# A nanobody against a cysteine-rich CPCC domain

The starting design is a 117-residue nanobody (VHH) that sits against its target using CDR3, one face of its framework and a little of CDR2. The target is a cysteine-rich CPCC domain-containing protein from Bacteroidota, and the sequence used here may be a single domain of it.

Target sequence: MSNKNNKKHACPCCGYYTLNDNVGHTFQLCLVCYWEDDGIQFGDPSYEGGANRVSLIQAKENFKSFGASEREFLQYVRRPLKEEN

Starting nanobody: QVQLQESGGGLVQPGGSLRLSCAASGSVSIIILSGWYRQAPGKQRELVAAIENDGFTIYADSVKGRFTISRDNAKNTVYLQMNSLKPEDTAVYYCTAVNKNTGDRYWGQGTQVTVSS

The two are predicted to dock like this:
Amino acid sequence: MSNKNNKKHACPCCGYYTLNDNVGHTFQLCLVCYWEDDGIQFGDPSYEGGANRVSLIQAKENFKSFGASEREFLQYVRRPLKEEN
Amino acid sequence: QVQLQESGGGLVQPGGSLRLSCAASGSVSIIILSGWYRQAPGKQRELVAAIENDGFTIYADSVKGRFTISRDNAKNTVYLQMNSLKPEDTAVYYCTAVNKNTGDRYWGQGTQVTVSS
């Protein structure tokens, strides 16, 4: 079921629709890439000192390279669900 | 339903210590107690410390070496040992957990920590 009308929104790291409305302020964990929606790192994509040990910029590169926001999280991530595409 | 209850906050002098506790109750089997955030007046809520399901720990740069997070899974409780406290640590501290099936975040009511002479 794909309903773009305020149910789920794209994770800024991986792009899958895993997060609630108001991305940057949800504090959710994206289960596809293991990015935590930290508002400080969302507002400053180069910042490395938040909930994620890497910046959003680096997390996006990591996901493209090996499928998780950080290498240590490869064992925890999952493939996106159908409704998350 | 999941409820998170913080305790251990209070007023302390700079250089002092506090130990925060957070107990989870209700449907605890669907959550992972994951850590502590804090929010000072006029600022965004920010991570302080997290503990992953396998015990891996993460700390904000501003608290590394001073704060230690731990978890007792048998008691569904997460702890934050806060040493060498500074006025900059003054905030409401929130315990948090994540729904392991959805990624949704749960919050406690918060406990005030005030570091002041």

Residues are numbered sequentially along each chain, without an antibody numbering scheme. Nothing here was tested at the bench: all structures and all effects on binding are computed.

The nanobody's CDR3 runs alongside a target strand made up of Phe27, Gln28 and Leu29. Binder Gly103 forms a backbone-to-backbone hydrogen bond with target Leu29, binder Val98 rests against that same leucine, and binder Asp104 hydrogen-bonds to target Gln28. Binder Arg105 contacts target Phe27 and Glu36.

From the nanobody's framework, Tyr37, Arg45 and Trp107 gather around target Phe27, and Tyr37 also hydrogen-bonds to target Glu36. Further along, binder Leu47 lies against target Ala51, and Phe56 of CDR2 leans on target Arg53. Each mutant is built from, and compared with, the best design so far, called the current lead. At first that is the starting design.

## The strand contact and its neighbours

R105K brings a large predicted loss. In the current lead, binder Arg105 hydrogen-bonds to the backbone of target Phe27, lies against that residue and forms a salt bridge with target Glu36. With lysine, the model cannot place the nanobody reliably. Lysine keeps the positive charge, so charge alone appears insufficient. Arginine's flat guanidinium group can donate hydrogen bonds in several directions, and lysine's single amino group probably cannot serve both partners.

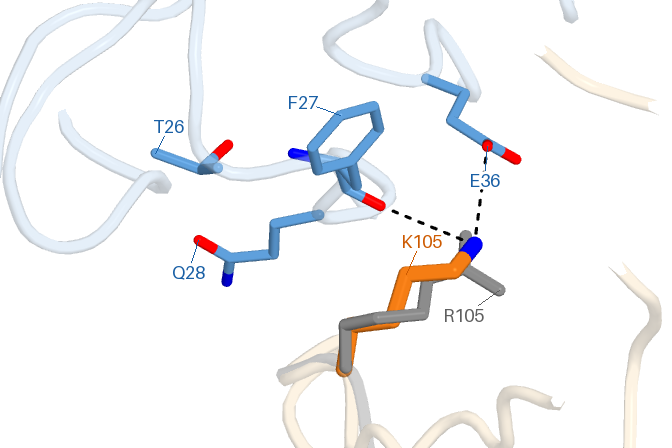
The R105K mutation near target Thr26, Phe27, Gln28 and Glu36, with the old side chain in gray, the new one in orange and target residues in blue. Here and below, any dashes link polar atoms that lie close in one sampled model; the text goes by what most predictions agree on, which may be fewer bonds.

The double mutant F56Y+G103R is much less likely to bind, by the model. Binder Phe56 originally touches target Arg53 and Gly103 pairs with the backbone of target Leu29, but the mutant has no dependable pose. Tyrosine adds only a hydroxyl, whereas arginine puts a long, charged side chain where the two backbones meet. Crowding at position 103 is plausible, although this mutant cannot separate the two mutations.

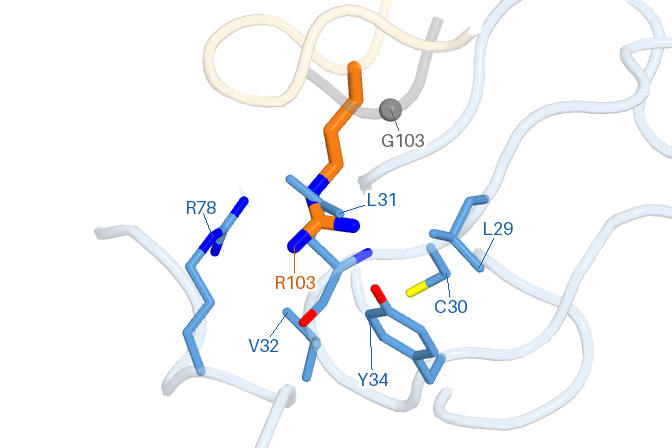
G103R, laid onto the earlier design's pose, with target Leu29, Cys30, Leu31, Val32, Tyr34 and Arg78.

E52Q+G103P is expected to hurt. Binder Glu52 only grazes target Phe73 in the current lead, while Gly103 supplies the backbone bond to target Leu29. After the mutations, the placement is uncertain. Proline has no amide hydrogen to donate and restricts the backbone's shape, so it may disturb the pairing. Removing the charge at position 52 could have an effect of its own, which remains hidden here.

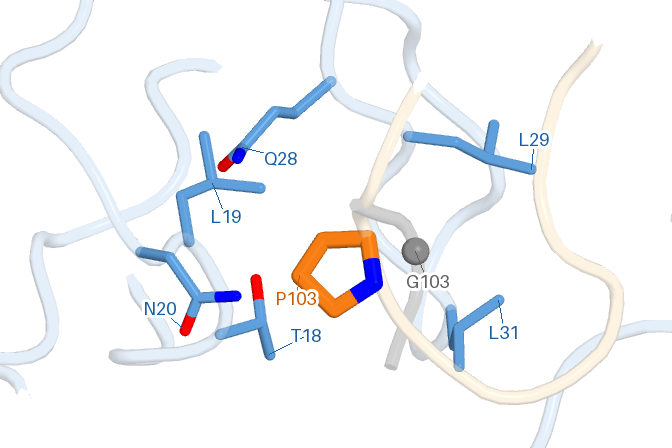
G103P shown with target Thr18, Leu19, Asn20, Gln28, Leu29 and Leu31.

## The CDR2 side

F56T leaves predicted binding about where it was. The binder's phenylalanine lies against target Arg53, and the smaller threonine hardly reaches it. An aromatic ring can interact well with arginine, but this particular contact seems to contribute little. A contact visible in a structure need not be one that holds the complex together.

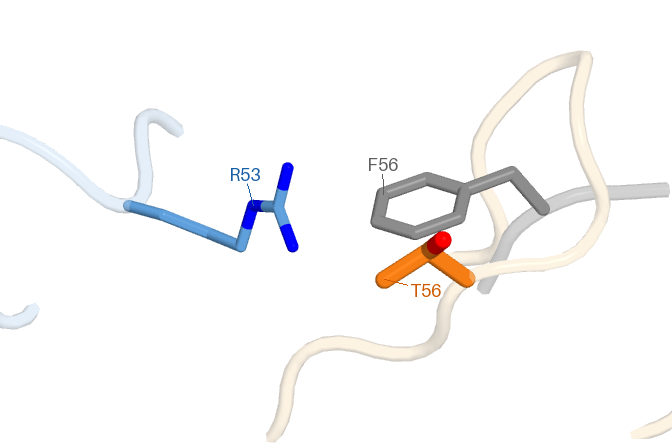
F56T beside target Arg53.

With E52D, the model predicts a large loss. The binder's glutamate makes only a glancing contact with target Phe73, yet the aspartate mutant cannot be positioned with confidence. So slight a contact does not explain so large an effect. One possibility is that the shorter side chain holds its negative charge nearer the backbone, with less freedom to turn toward water and away from the target's aromatic rings.

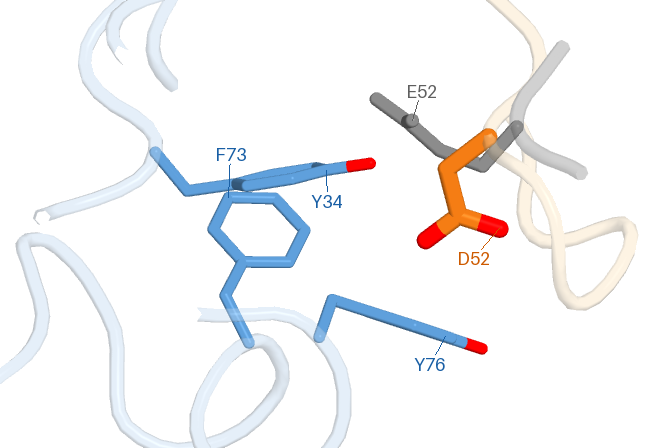
E52D, laid onto the earlier design's pose, near target Tyr34, Phe73 and Tyr76.

## CDR3 beside the target strand

R105F is expected to hurt badly. Phenylalanine could in principle stack against target Phe27, but it can reproduce neither the arginine side chain's hydrogen bonding nor its salt bridge to target Glu36. No convincing binding mode emerges. Taken with R105K, this suggests that the site needs arginine's combination of charge, flat shape and hydrogen-bond donors.

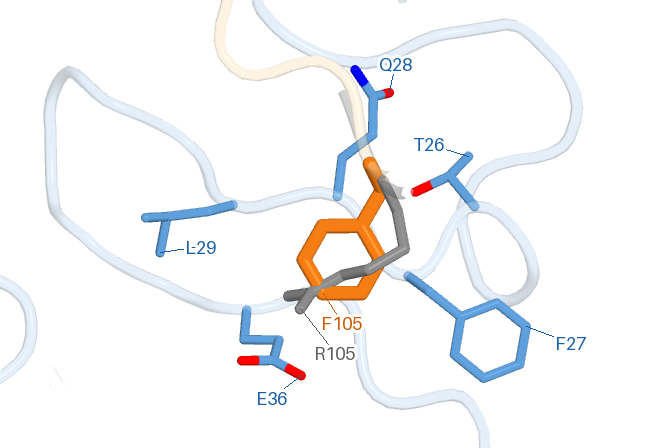
R105F, laid onto the earlier design's pose, with target Thr26, Phe27, Gln28, Leu29 and Glu36.

D104R makes the nanobody far less likely to bind, by the model. Binder Asp104 hydrogen-bonds to target Gln28, and with arginine in its place the whole pose becomes uncertain. The mutation removes that acceptor, adds length and reverses the charge. Extra bulk, or a positive charge in the neighbourhood of target Lys8, may matter more than the missing hydrogen bond.

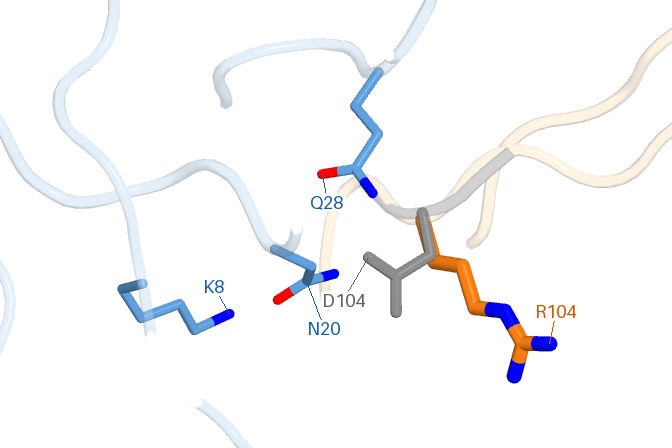
D104R with target Lys8, Asn20 and Gln28.

For T102V+D104Y, the result is a large predicted loss. In the current lead, binder Thr102 brushes target Gln28 and Leu31, and Asp104 bonds to Gln28. The model finds no settled arrangement for the mutant. Valine is close to threonine in shape, while tyrosine is much larger than aspartate, so bulk at position 104 is a reasonable suspect. Neither mutation is tested alone, however.

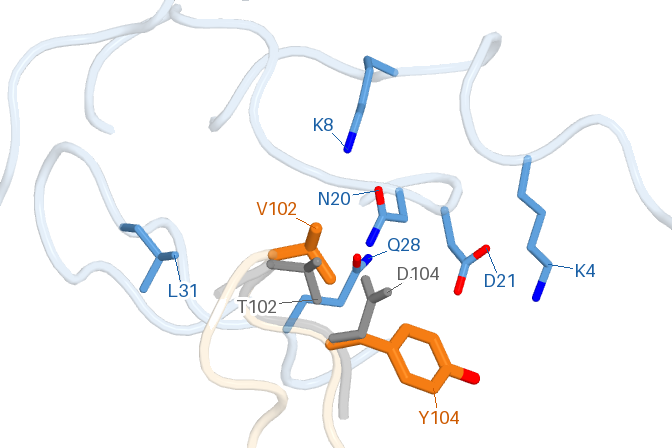
T102V+D104Y near target Lys4, Lys8, Asn20, Asp21, Gln28 and Leu31.

D104R+R105G is also expected to hurt severely. It removes the binder aspartate that bonds to target Gln28 and the arginine that engages target Phe27 and Glu36, leaving no reliable pose. CDR3 still has an arginine, one position earlier, but neighbouring side chains in an extended chain usually point in opposite directions, so it is unlikely to stand in. Since D104R alone gives a large predicted loss, the glycine's share is unknown.

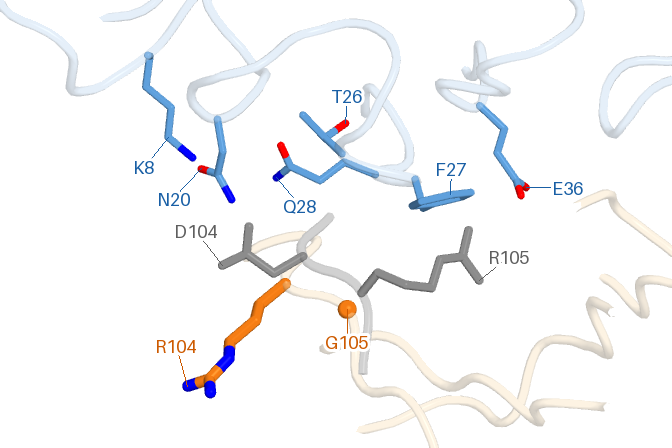
D104R+R105G, laid onto the earlier design's pose, with target Lys8, Asn20, Thr26, Phe27, Gln28 and Glu36.

## Position 52 and CDR1

E52M gives a large predicted gain and becomes the current lead. Where the binder's glutamate merely skims target Phe73, methionine settles against target Tyr34 and Tyr76. Burying a carboxylate is costly because it must give up its water. A flexible, nonpolar methionine avoids that cost and can fit against ring faces, which probably explains why it suits this aromatic patch.

The nanobody also shifts on the target, and its framework makes new contacts: binder Tyr37 with target Ala51, binder Gln44 with target Ile40, and binder Glu46 with target Gly50. Binder Phe56 leaves target Arg53. The predicted gain may therefore reflect the new seating as well as the methionine's own contacts.

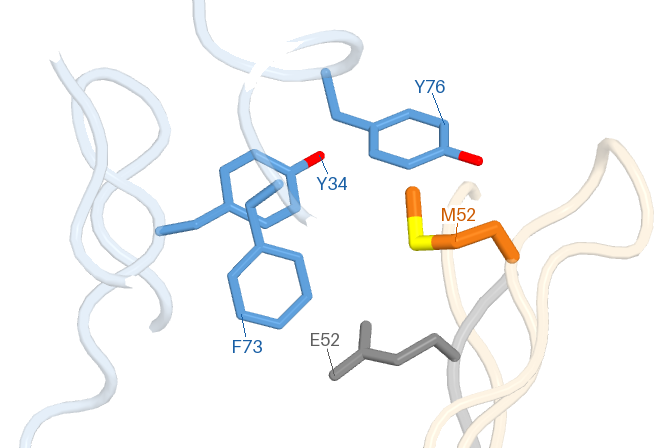
E52M with target Tyr34, Phe73 and Tyr76.

V28I, made on the methionine-bearing lead, has no appreciable predicted effect. Neither valine nor isoleucine at this CDR1 position keeps a steady contact with the target, so the extra carbon has nothing there to work against.

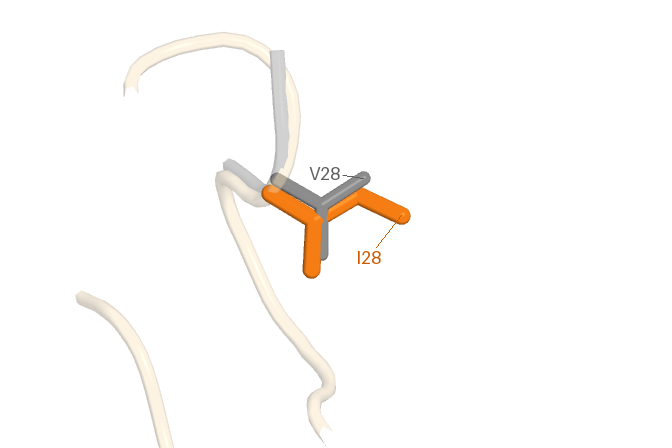
V28I, with no target residue close enough to be drawn.

## Along the CDR3 loop

By the model, N101Y is about as likely to bind as the current lead. The binder's asparagine only just reaches target Leu31, and the same is true of tyrosine. The larger ring is accommodated but makes no substantial new contact.

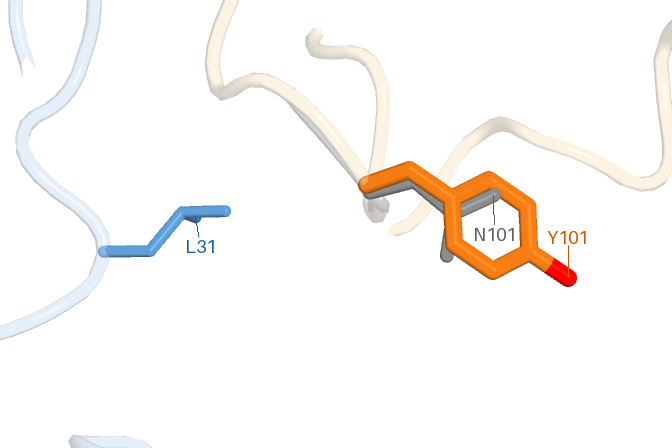
N101Y beside target Leu31.

T102N is expected neither to help nor to hurt. In the current lead's pose, binder Thr102 hydrogen-bonds through its backbone to target Gln28, and asparagine keeps that bond. An interaction made by the main chain can survive a side-chain swap as long as the loop holds its shape.

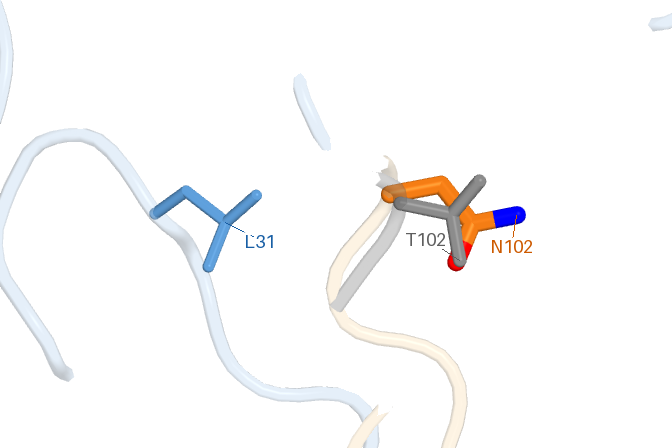
T102N near target Leu31.

D104L comes out essentially even in predicted binding. Binder Asp104 now hydrogen-bonds to target Asn20, and leucine trades that bond for packing against target Gln28. In this lead, then, a negative charge at position 104 appears dispensable. Leucine is more compact than arginine or tyrosine, which fits the idea of a size limit. Those larger residues were tried before the pose shifted, though, so the comparison is imperfect.

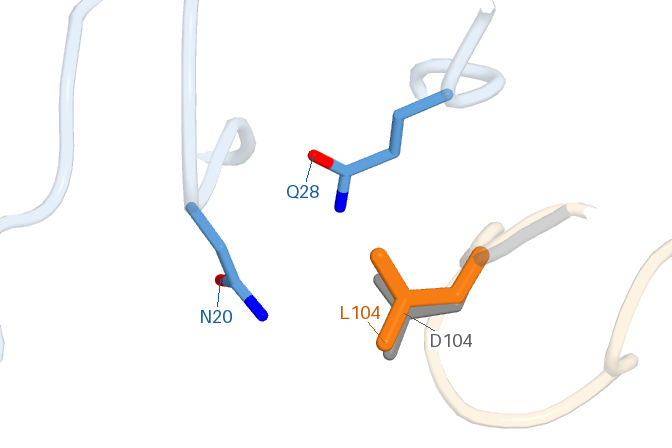
D104L with target Asn20 and Gln28.

V98W produces no clear predicted change. The binder's valine touches target Leu29, while tryptophan reaches Leu29, Leu31 and Tyr34. Elsewhere, binder Met52 picks up target Phe73, and binder Phe56 loses the contact it has with target Tyr76 in the current lead. These changes may offset one another, but the contacts alone do not explain why the broader packing brings no benefit. The valine stays, and E52M remains the only mutation carried forward so far.

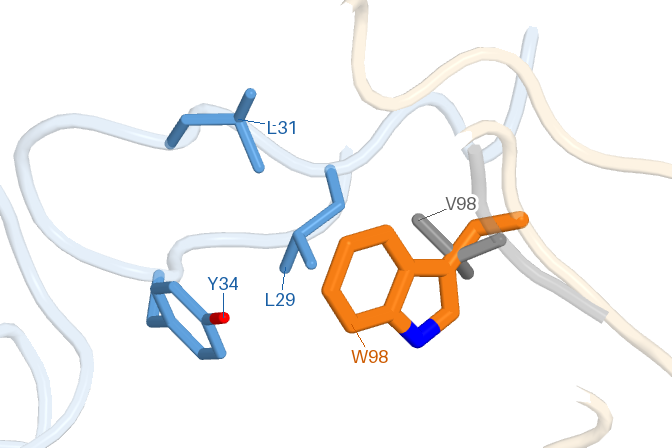
V98W with target Leu29, Leu31 and Tyr34.

## The aromatic patch and the CDR3 tip

M52F+N101Y is expected to help, and it becomes the current lead. Binder Met52 contacts target Tyr34 and Tyr76, and phenylalanine keeps both while adding target Phe73. Binder Tyr101, like the asparagine it replaces, only skirts target Leu31. Because N101Y alone is neutral on the same lead, the predicted gain most likely comes from Phe52, although a joint effect cannot be excluded. A rigid, flat ring plausibly fills this aromatic patch more completely than methionine does.

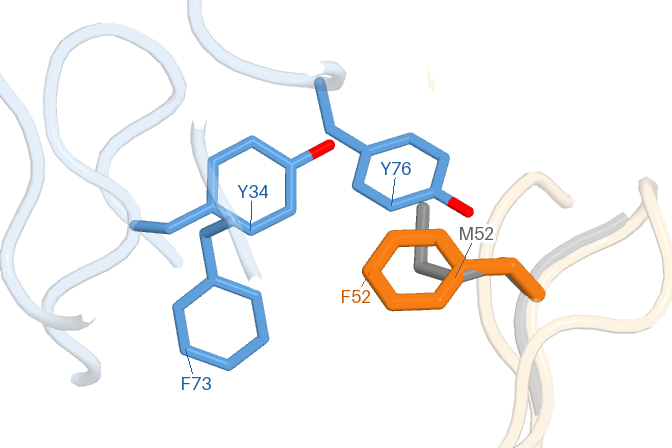
M52F with target Tyr34, Phe73 and Tyr76.

## The whole interface

The best design overall is this last mutant, which differs from the start by E52F+N101Y. The model finds it far more likely to bind than the starting design and is confident in its interface.

Final nanobody: QVQLQESGGGLVQPGGSLRLSCAASGSVSIIILSGWYRQAPGKQRELVAAIFNDGFTIYADSVKGRFTISRDNAKNTVYLQMNSLKPEDTAVYYCTAVNKYTGDRYWGQGTQVTVSS

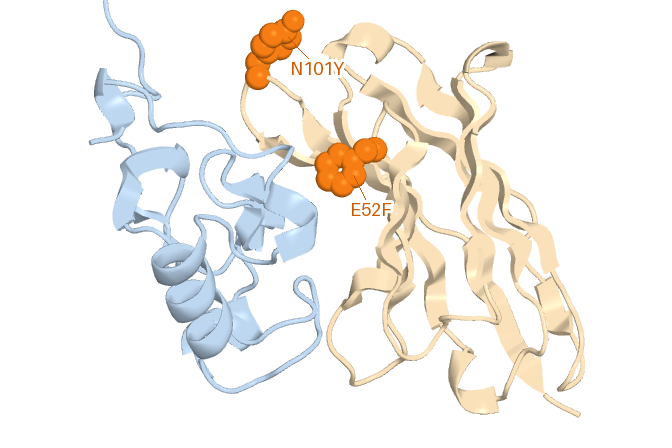
The whole final complex, with the target in pale blue, the binder in pale orange and the side chains that differ from the start as orange spheres.

The predictions favor a binder that combines a polar anchor at the target's strand with nonpolar packing at its aromatic patch. At the strand, they favor arginine at binder position 105, engaging target Phe27 and Glu36, with binder Arg45 and Trp107 around Phe27 and Tyr37 bonded to Glu36. Glycine is the safest choice at binder position 103, where the backbone pairs with target Leu29, though it was only ever replaced in double mutants.

At the patch formed by target Tyr34, Phe73 and Tyr76, the predictions favor a sizeable hydrophobic side chain at binder position 52, with phenylalanine apparently ahead of methionine. In the final model, binder Asp54 and Phe56 also meet target Tyr76, and binder Ile58 meets target Phe73. The framework extends the interface through binder Gln44, Glu46 and Leu47, the last pairing its backbone with target Gly50. Binder Lys64 sits near the like-charged target Arg53, a possible liability that no mutant tests.

Binder positions 28, 56, 98, 101 and 102 each accept a substitution with little predicted effect, and position 104 accepts leucine in the shifted pose. The predictions argue against an acidic residue at binder position 52, against replacing Arg105 even with lysine, against arginine at 104 and, less certainly, against tyrosine at 104 or arginine or proline at 103.